Designing a minibinder for a phage connector protein

The target is the phage gp6-like head-tail connector protein from Corynebacterium.

Target sequence: MKIILADLESWLDIRLTGNERDVAESIIEAVNVTVTKWHGDPDTWEKRFHTGAVMLAAHLWHRRGTPGGVTAFGDEGRLYVQKHDPQAAMLLGLGGWTIPRVG

Starting binder sequence: SLFERLVKVAYREAKKFHEKYKDEFPGSLSDVKSILDDLENKQFDKALEKFKNLIKRALREYKDEPALPAKINFIKFLMDIVRLARNVYESQ

Folding the sequences together gives this model.
């Protein structure tokens, strides 16, 4: 099942309105597309994929305005999620700290 | 389209960041806008590489600026938007 704004608001324990709501909704839609690319039809998602998608959206939303570390050179796609949000990566089935293999 | 909405979000958030931090980081908006033009033209790898170089330049130029972590985090957010937009574009 696709994630919705209410899932993100519940996760963050906040209410999003105005421009922040618009940003969050665009992020949510893009996350749903991304997880669909990884796991197929949202109607068939395991419950952990839905939770991981909510966590990924929350991570992206926080990064927009929250001070972070000094640098993250070399971040790329799936490895980026594993490095910066290992709990979301685990729920999304992206593997924890395993080194990617060239197939 | 969702791709166009993501590009619009990136431009809008870049303007907001500039207005909030223009005293700390004067003149940086044009560099970000130039990279977002690359994103709009679907030059995803080019935009990501330019954002990585922008981080390196910011670390050099603003090493003593207390707001530097906020600038670095914002550039990383824009890189995340590029990655999402690529996934959206490639899924159409």
């Amino acid at each position: 099942m696709k994630i919705i704004l209410a899932d993100l608001e519940s996760w963050l324990d906040i209410r999003l309105t105005g421009n922040e709501r618009d940003v969050a909704e665009s992020i949510i839609e893009a996350v749903n597309v991304t997880v669909t690319k990884w796991h197929g039809d949202p109607d068939t998602w395991e419950k952990r994929f839905h939770t991981g998608a909510v966590m990924l959206a929350a991570h992206l939303w926080h990064r927009r305005g929250t001070p972070g570390g000094v640098t993250a050179f070399g971040d790329e796609g799936r490895l980026y999620v594993q490095k910066h949000d290992p709990q979301a990566a685990m729920l999304l089935g992206l593997g924890g700290w395993t080194i990617p293999r060239v197939g | 389209s969702l791709f166009e909405r993501l590009v619009k979000v990136a431009y809008r958030e870049a303007k907001k960041f500039h207005e909030k931090y223009k005293d700390e980081f004067p003149g940086s908006l044009s560099d970000v806008k130039s990279i977002l033009d690359d994103l709009e033209n679907k030059q995803f790898d080019k935009a990501l590489e330019k954002f990585k170089n922008l981080i390196k330049r910011a670390l050099r130029e603003y090493k003593d600026e207390p707001a530097l972590p906020a600038k670095i985090n914002f550039i990383k957010f824009l890189m995340d938007i590029v990655r999402l937009a690529r996934n959206v574009y490639e899924s159409q």

Every structure and every change in binding described here comes from prediction, not measurement.

The first mutant puts asparagine in place of the binder's Arg5, which forms a salt bridge with target Glu29, and leucine in place of Phe74, which grazes target Arg63 and Arg64. Does this damage the interface?

Result: Yes, predicted binding suffers, and no reliable pose emerges. Neutral asparagine cannot form a salt bridge, a plausible cause, though Leu74 may contribute. The starting design remains the incumbent, the best so far.

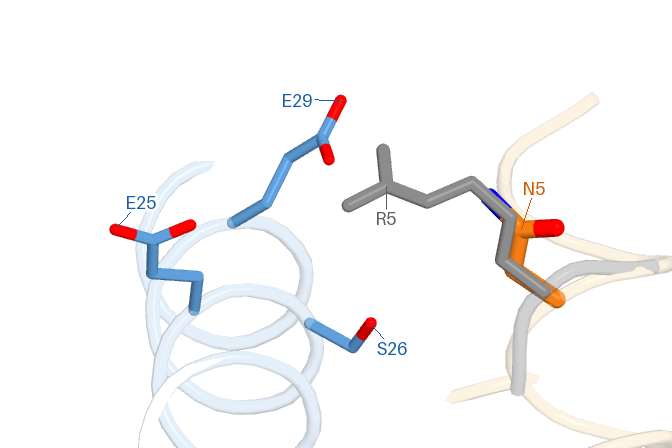
Asparagine in place of Arg5 near target Ser26 and Glu29, with old side chains gray, new ones orange and target residues blue. Here and below, any dashes link polar atoms that lie close in one sampled model; the description keeps to bonds found in a majority of the models.

Next comes lysine in place of Leu59, which has no steady target contact, and tryptophan in place of Lys76, which lies against target Arg63 and Thr71. Is binding lower or higher?

Result: Predicted binding is higher, and both replacements are kept. In a shifted pose, Trp76 rests on target Arg63, while Lys59 stays clear. Trading repulsion between positive charges for an aromatic face that suits arginine probably helps, although neither replacement is tested alone.

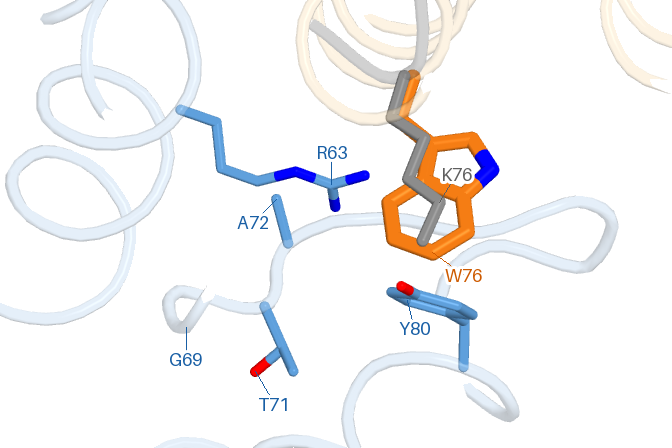
Tryptophan in place of Lys76 near target Arg63 and Thr71.

Take proline in place of Arg5, methionine in place of Arg12, asparagine in place of Ala70 and tryptophan in place of Asp80. The old residues respectively pair with target Glu29, hydrogen-bond to Asn19, brush Pro67, and touch Leu60 while pairing with Arg63. What outcome should we expect?

Result: Binding is likely much impaired, with no dependable pose, so the incumbent stands. Proline both removes a salt bridge and tends to disrupt helices, making it one suspect among several.

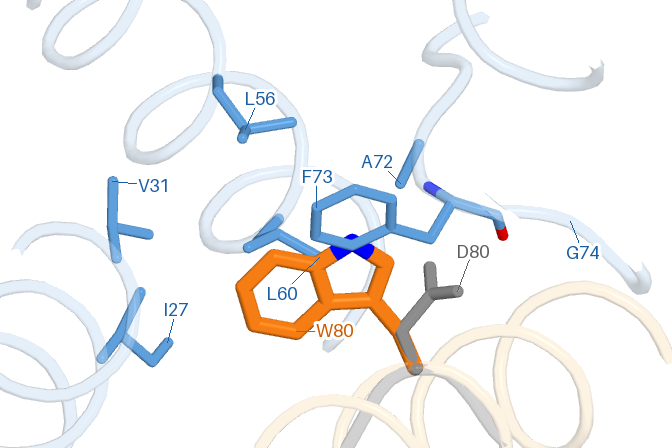
Tryptophan in place of Asp80, overlaid on the earlier pose near target Val31 and Leu60.

Consider methionine in place of Arg83, which has no lasting target contact, and alanine in place of Ser91, which skims target Val33 and Lys37. Stronger binder, weaker binder or no change?

Result: A weaker binder is predicted, and neither replacement stays. The pose moves, Met83 meets target Trp97, Ala91 skims only Val33, and binder Asn73 gains a hydrogen bond to the backbone of target Arg63. These contacts do not explain the decline.

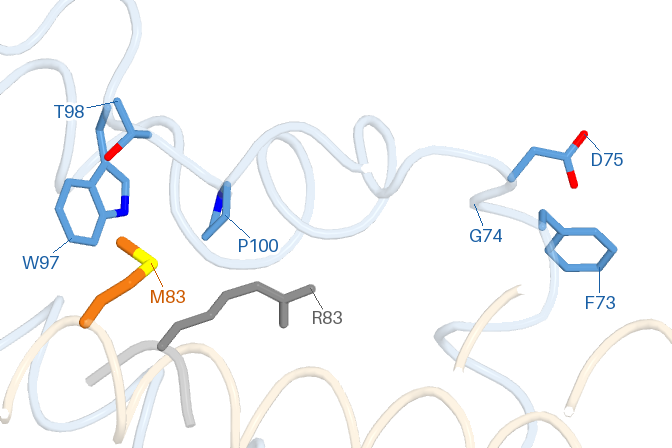
Methionine in place of Arg83 near target Trp97.

Now try lysine in place of Arg5, the partner of target Glu29, and glutamine in place of Trp76, which covers target Arg63. Add phenylalanine in place of Leu48 and methionine in place of Arg83, both away from the target. Is the complex more or less stable?

Result: Less stable in the model, so the mutant is dropped. As the binder shifts, Lys5 only grazes target Ser26 and Glu29, Gln76 hardly reaches Arg63, and Phe48 and Met83 make no steady contact. New contacts by binder Arg12 and Asn73 apparently fail to compensate. Keeping a positive charge at position 5 does not guarantee its salt bridge.

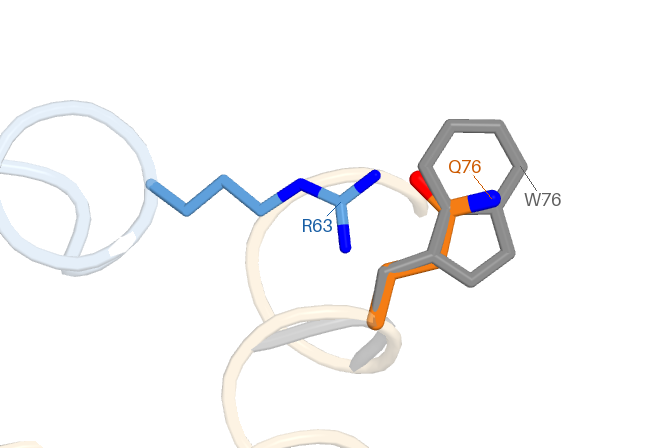
Glutamine in place of Trp76 beside target Arg63, with the old binder overlaid on the new pose.

Three binder residues lie near target Arg64: Glu13 pairs with it and touches target Val23, Lys16 brings a like charge, and Phe74 leans on it. Would lysine in place of Glu13, arginine in place of Lys16, methionine in place of Phe74 and aspartate in place of the noncontacting Arg83 harm the interface?

Result: Yes, predicted binding suffers badly, no credible pose remains, and the incumbent stays. Reversing the charge at position 13 probably turns attraction to target Arg64 into repulsion.

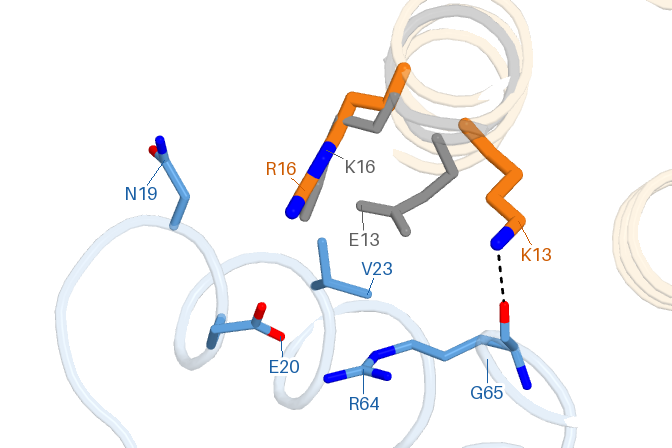
Lysine in place of Glu13 and arginine in place of Lys16 near target Val23 and Arg64.

Suppose we put aspartate in place of Glu13, the partner of target Arg64, glutamate in place of Asp45, which is off the interface, and leucine in place of Asp80, which contacts target Leu60 and Arg63. Does binding fall or rise?

Result: Predicted binding falls sharply, leaving no trustworthy pose, and nothing is kept. Leucine gives up the salt bridge to target Arg63, but this mutant cannot tell us which replacement is responsible.

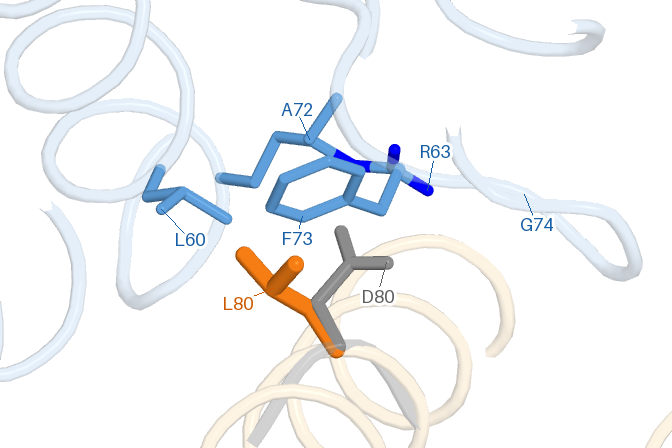
Leucine in place of Asp80, overlaid on the earlier pose near target Leu60 and Arg63.

Another mutant has glutamate in place of Leu2, lysine in place of Arg12, glutamate in place of Leu84 and arginine in place of Val88. The originals touch target Glu29, Asn19, Ala30, and Ala30 with Val33, respectively. How should it compare with the incumbent?

Result: It likely binds far worse, lacks a reliable pose and is discarded. Charges at 84 and 88 probably suit this nonpolar patch poorly, and Glu2 may repel target Glu29.

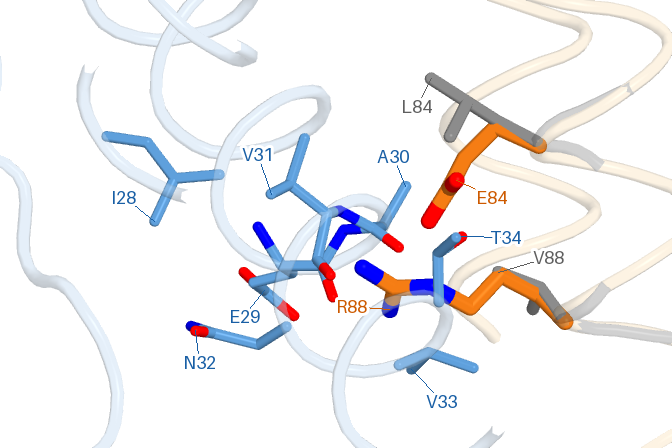
Glutamate in place of Leu84 and arginine in place of Val88, overlaid on the earlier pose near target Ala30 and Val33.

Trp76 rests on target Arg63, and Asp80 pairs with that arginine beside target Leu60. Where do tyrosine in place of Trp76 and valine in place of Asp80 belong: stronger, weaker or unchanged?

Result: Much weaker by prediction, with no convincing pose, so the incumbent holds. Tyrosine offers a smaller ring, and valine is short and a poor helix former; either could matter.

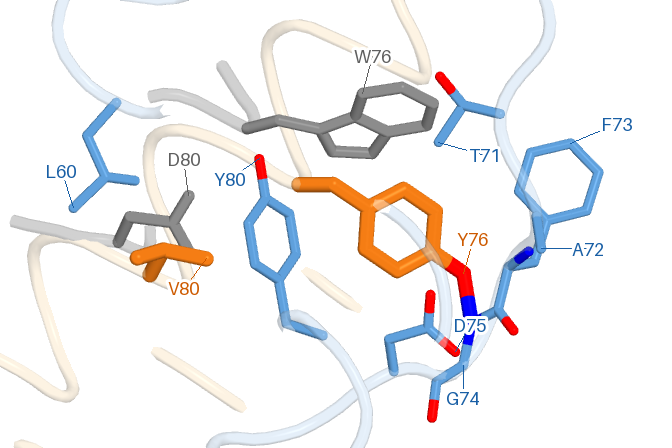
Tyrosine in place of Trp76 and valine in place of Asp80 near target Leu60 and Thr71.

Picture asparagine in place of Arg12, which hydrogen-bonds to target Asn19, methionine in place of Tyr21, which makes no steady contact, and methionine in place of Leu84, which touches target Ala30. Does the complex gain or lose stability?

Result: Modelled stability is about equal, and the incumbent remains. In an altered pose, Met84 reaches target Ala30, Val31 and Leu60, but Asn12 loses Asn19, binder Val88 leaves Ala30, and Met21 stays clear. Gains and losses may cancel.

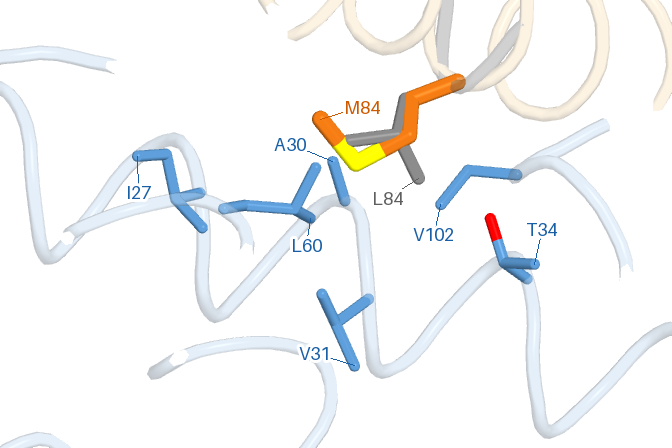
Methionine in place of Leu84 near target Ala30, Val31 and Leu60, with the old binder overlaid on the new pose.

Now combine aspartate in place of Glu13, leucine in place of Asp80 and methionine in place of Arg83. Glu13 touches target Val23 and Arg64, Asp80 touches Leu60 and Arg63, and Arg83 has no steady partner. Is the interface damaged?

Result: No, binding likely benefits, and all three carry forward. Asp13 keeps the salt bridge to target Arg64, Leu80 lies against Leu60, and Met83 makes no steady contact. As the pose shifts, binder Leu2 gains target Ala30, and Leu84 gains Thr34 and Leu60, suggesting better nonpolar packing. Each replacement appeared earlier in a losing mutant, so its effect seems to depend on its companions.

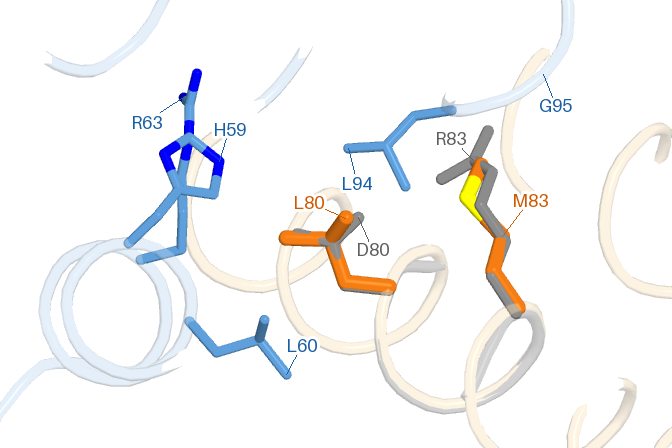
Leucine in place of Asp80 and methionine in place of Arg83 near target Leu60 and Arg63, with the old binder overlaid on the new pose.

Trp76 covers target Arg63, Leu80 meets Leu60, and Leu84 sits among Ala30, Val31, Thr34 and Leu60. With tyrosine in place of Trp76, valine in place of Leu80 and tyrosine in place of Leu84, is binding lower or higher?

Result: Far lower in the prediction, with no dependable pose, and the mutant is rejected. Tyr76 and Val80 have now lost together twice, and bulky Tyr84 may also crowd its site.

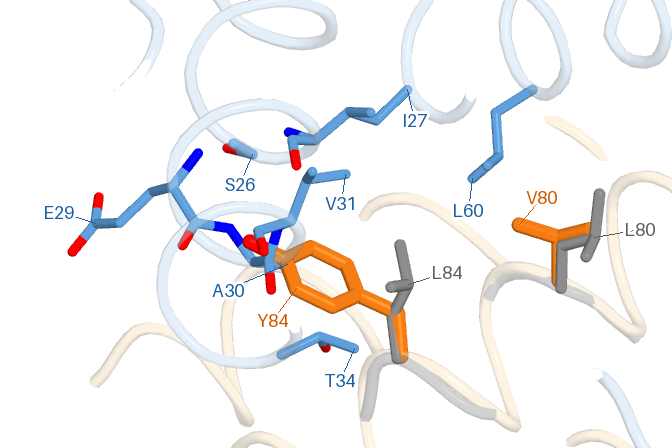
Tyrosine in place of Leu84 and valine in place of Leu80, overlaid on the earlier pose near target Ala30, Thr34 and Leu60.

Take isoleucine in place of Val9, which touches target Val23, plus three replacements off the interface: arginine in place of Tyr11, lysine in place of Ser30 and lysine in place of Arg86. What do you expect?

Result: Binding is likely improved, giving a new incumbent. The pose adjusts, and of the four only Ile9 contacts the target, still at Val23. Its extra carbon may fill space better, but the contacts alone do not explain the gain.

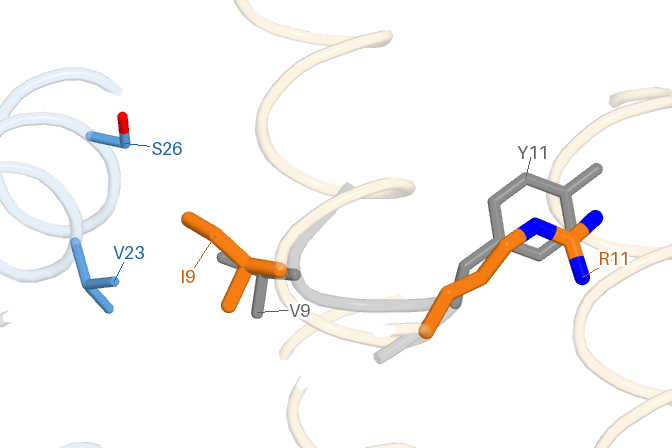
Isoleucine in place of Val9 and arginine in place of Tyr11, shown with target Val23 and Ser26.

Leu2 lies along target Ser26, Glu29 and Ala30, Lys16 sits near Arg64, Phe77 spans Leu60, Arg63 and Arg64, and Asn87 hydrogen-bonds to Thr34 and Lys37. Would valine in place of Leu2, leucine in place of Lys16, isoleucine in place of Phe77 and leucine in place of Asn87 bind more strongly, more weakly or equally?

Result: Far more weakly, the model says, with no credible pose, so none is kept. Leucine's side chain cannot make Asn87's hydrogen bonds, and smaller residues at 2 and 77 probably leave gaps.

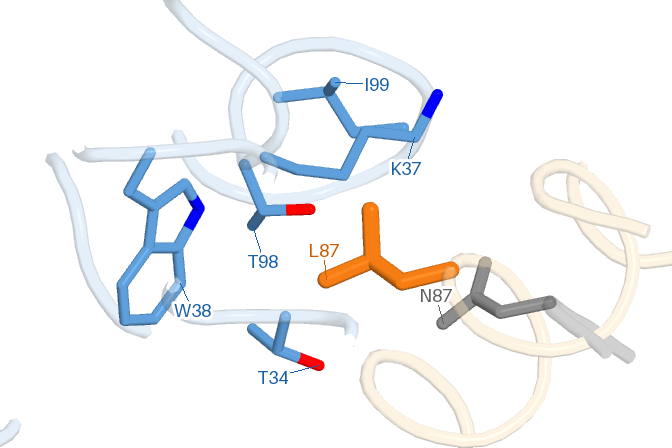
Leucine in place of Asn87 near target Thr34 and Lys37.

What about methionine in place of Leu6, which touches target Ala30, and arginine in place of Phe74, which brushes target Arg63 and Arg64? Is the complex more or less stable?

Result: Much less stable by prediction, with no reliable pose, and the incumbent stays. Arg74 may repel the two target arginines. However, mutants with leucine or methionine there also lost, so the phenylalanine itself may matter.

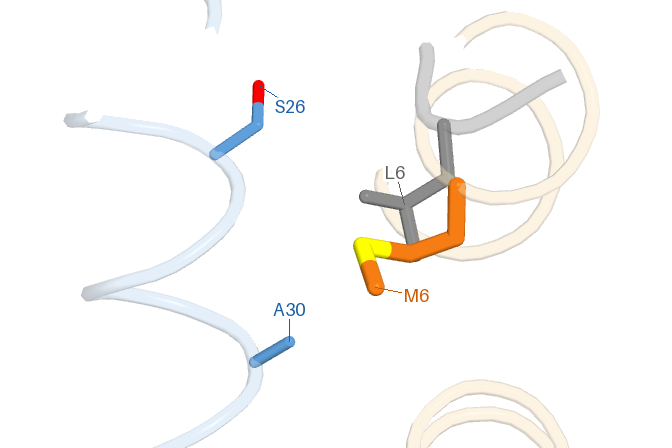
Methionine in place of Leu6 near target Ser26 and Ala30.

Consider isoleucine in place of Lys16, which sits near target Arg64, with threonine in place of Lys46, glutamate in place of Ile55 and tyrosine in place of Lys71, three positions without steady target contacts. Does the interface suffer?

Result: No, predicted binding improves, and all four are kept. The pose shifts, yet none of the new residues steadily touches the target. Removing a positive charge near target Arg64 may help, though nothing isolates it, and Leu16 did not rescue its own mutant.

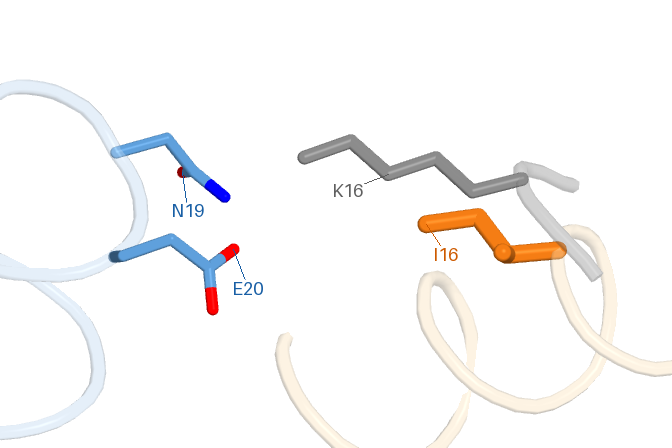
Isoleucine in place of Lys16 near target Asn19 and Glu20.

This mutant is the best overall, with a confidently modelled interface and far better predicted binding than the start.

Final binder sequence: SLFERLVKIARRDAKIFHEKYKDEFPGSLKDVKSILDDLENKQFDTALEKFKNLEKRAKREYKDEPALPAYINFIWFLMLIVMLAKNVYESQ

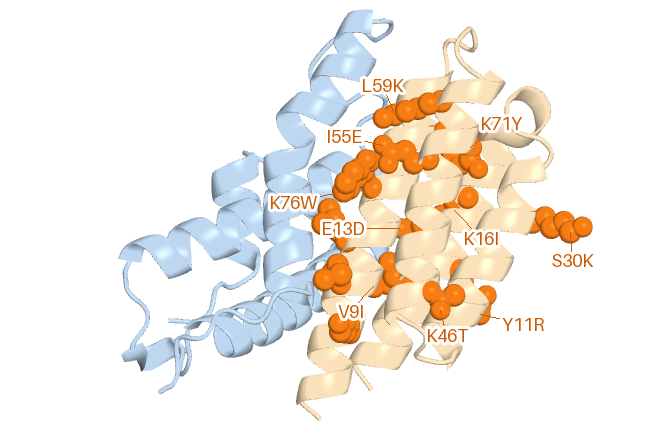
The final complex, with the target pale blue, the binder pale orange and side chains that differ from the start as orange spheres.

What does this target want? The predictions favor a nonpolar center built from the binder's first and fourth helices: Leu2, Leu6, Leu84 and Val88 around target Ala30, Ile9 against Val23, and Leu80 against Leu60. They favor aromatic Trp76 and Phe77 over target Arg63. Around these, they favor arginine at 5 for target Glu29, an acid at 13 for Arg64, Asn73 for hydrogen bonds to Arg63 and the Thr66 backbone, Asn87 for Thr34 and Lys37, and Glu90 for Lys37.

They disfavor positive charges beside target Arg63 and Arg64, charges in the nonpolar center, proline in the first helix, smaller residues at 76 and 77, and replacing Phe74. Because every mutant combines replacements, each of these preferences remains an inference.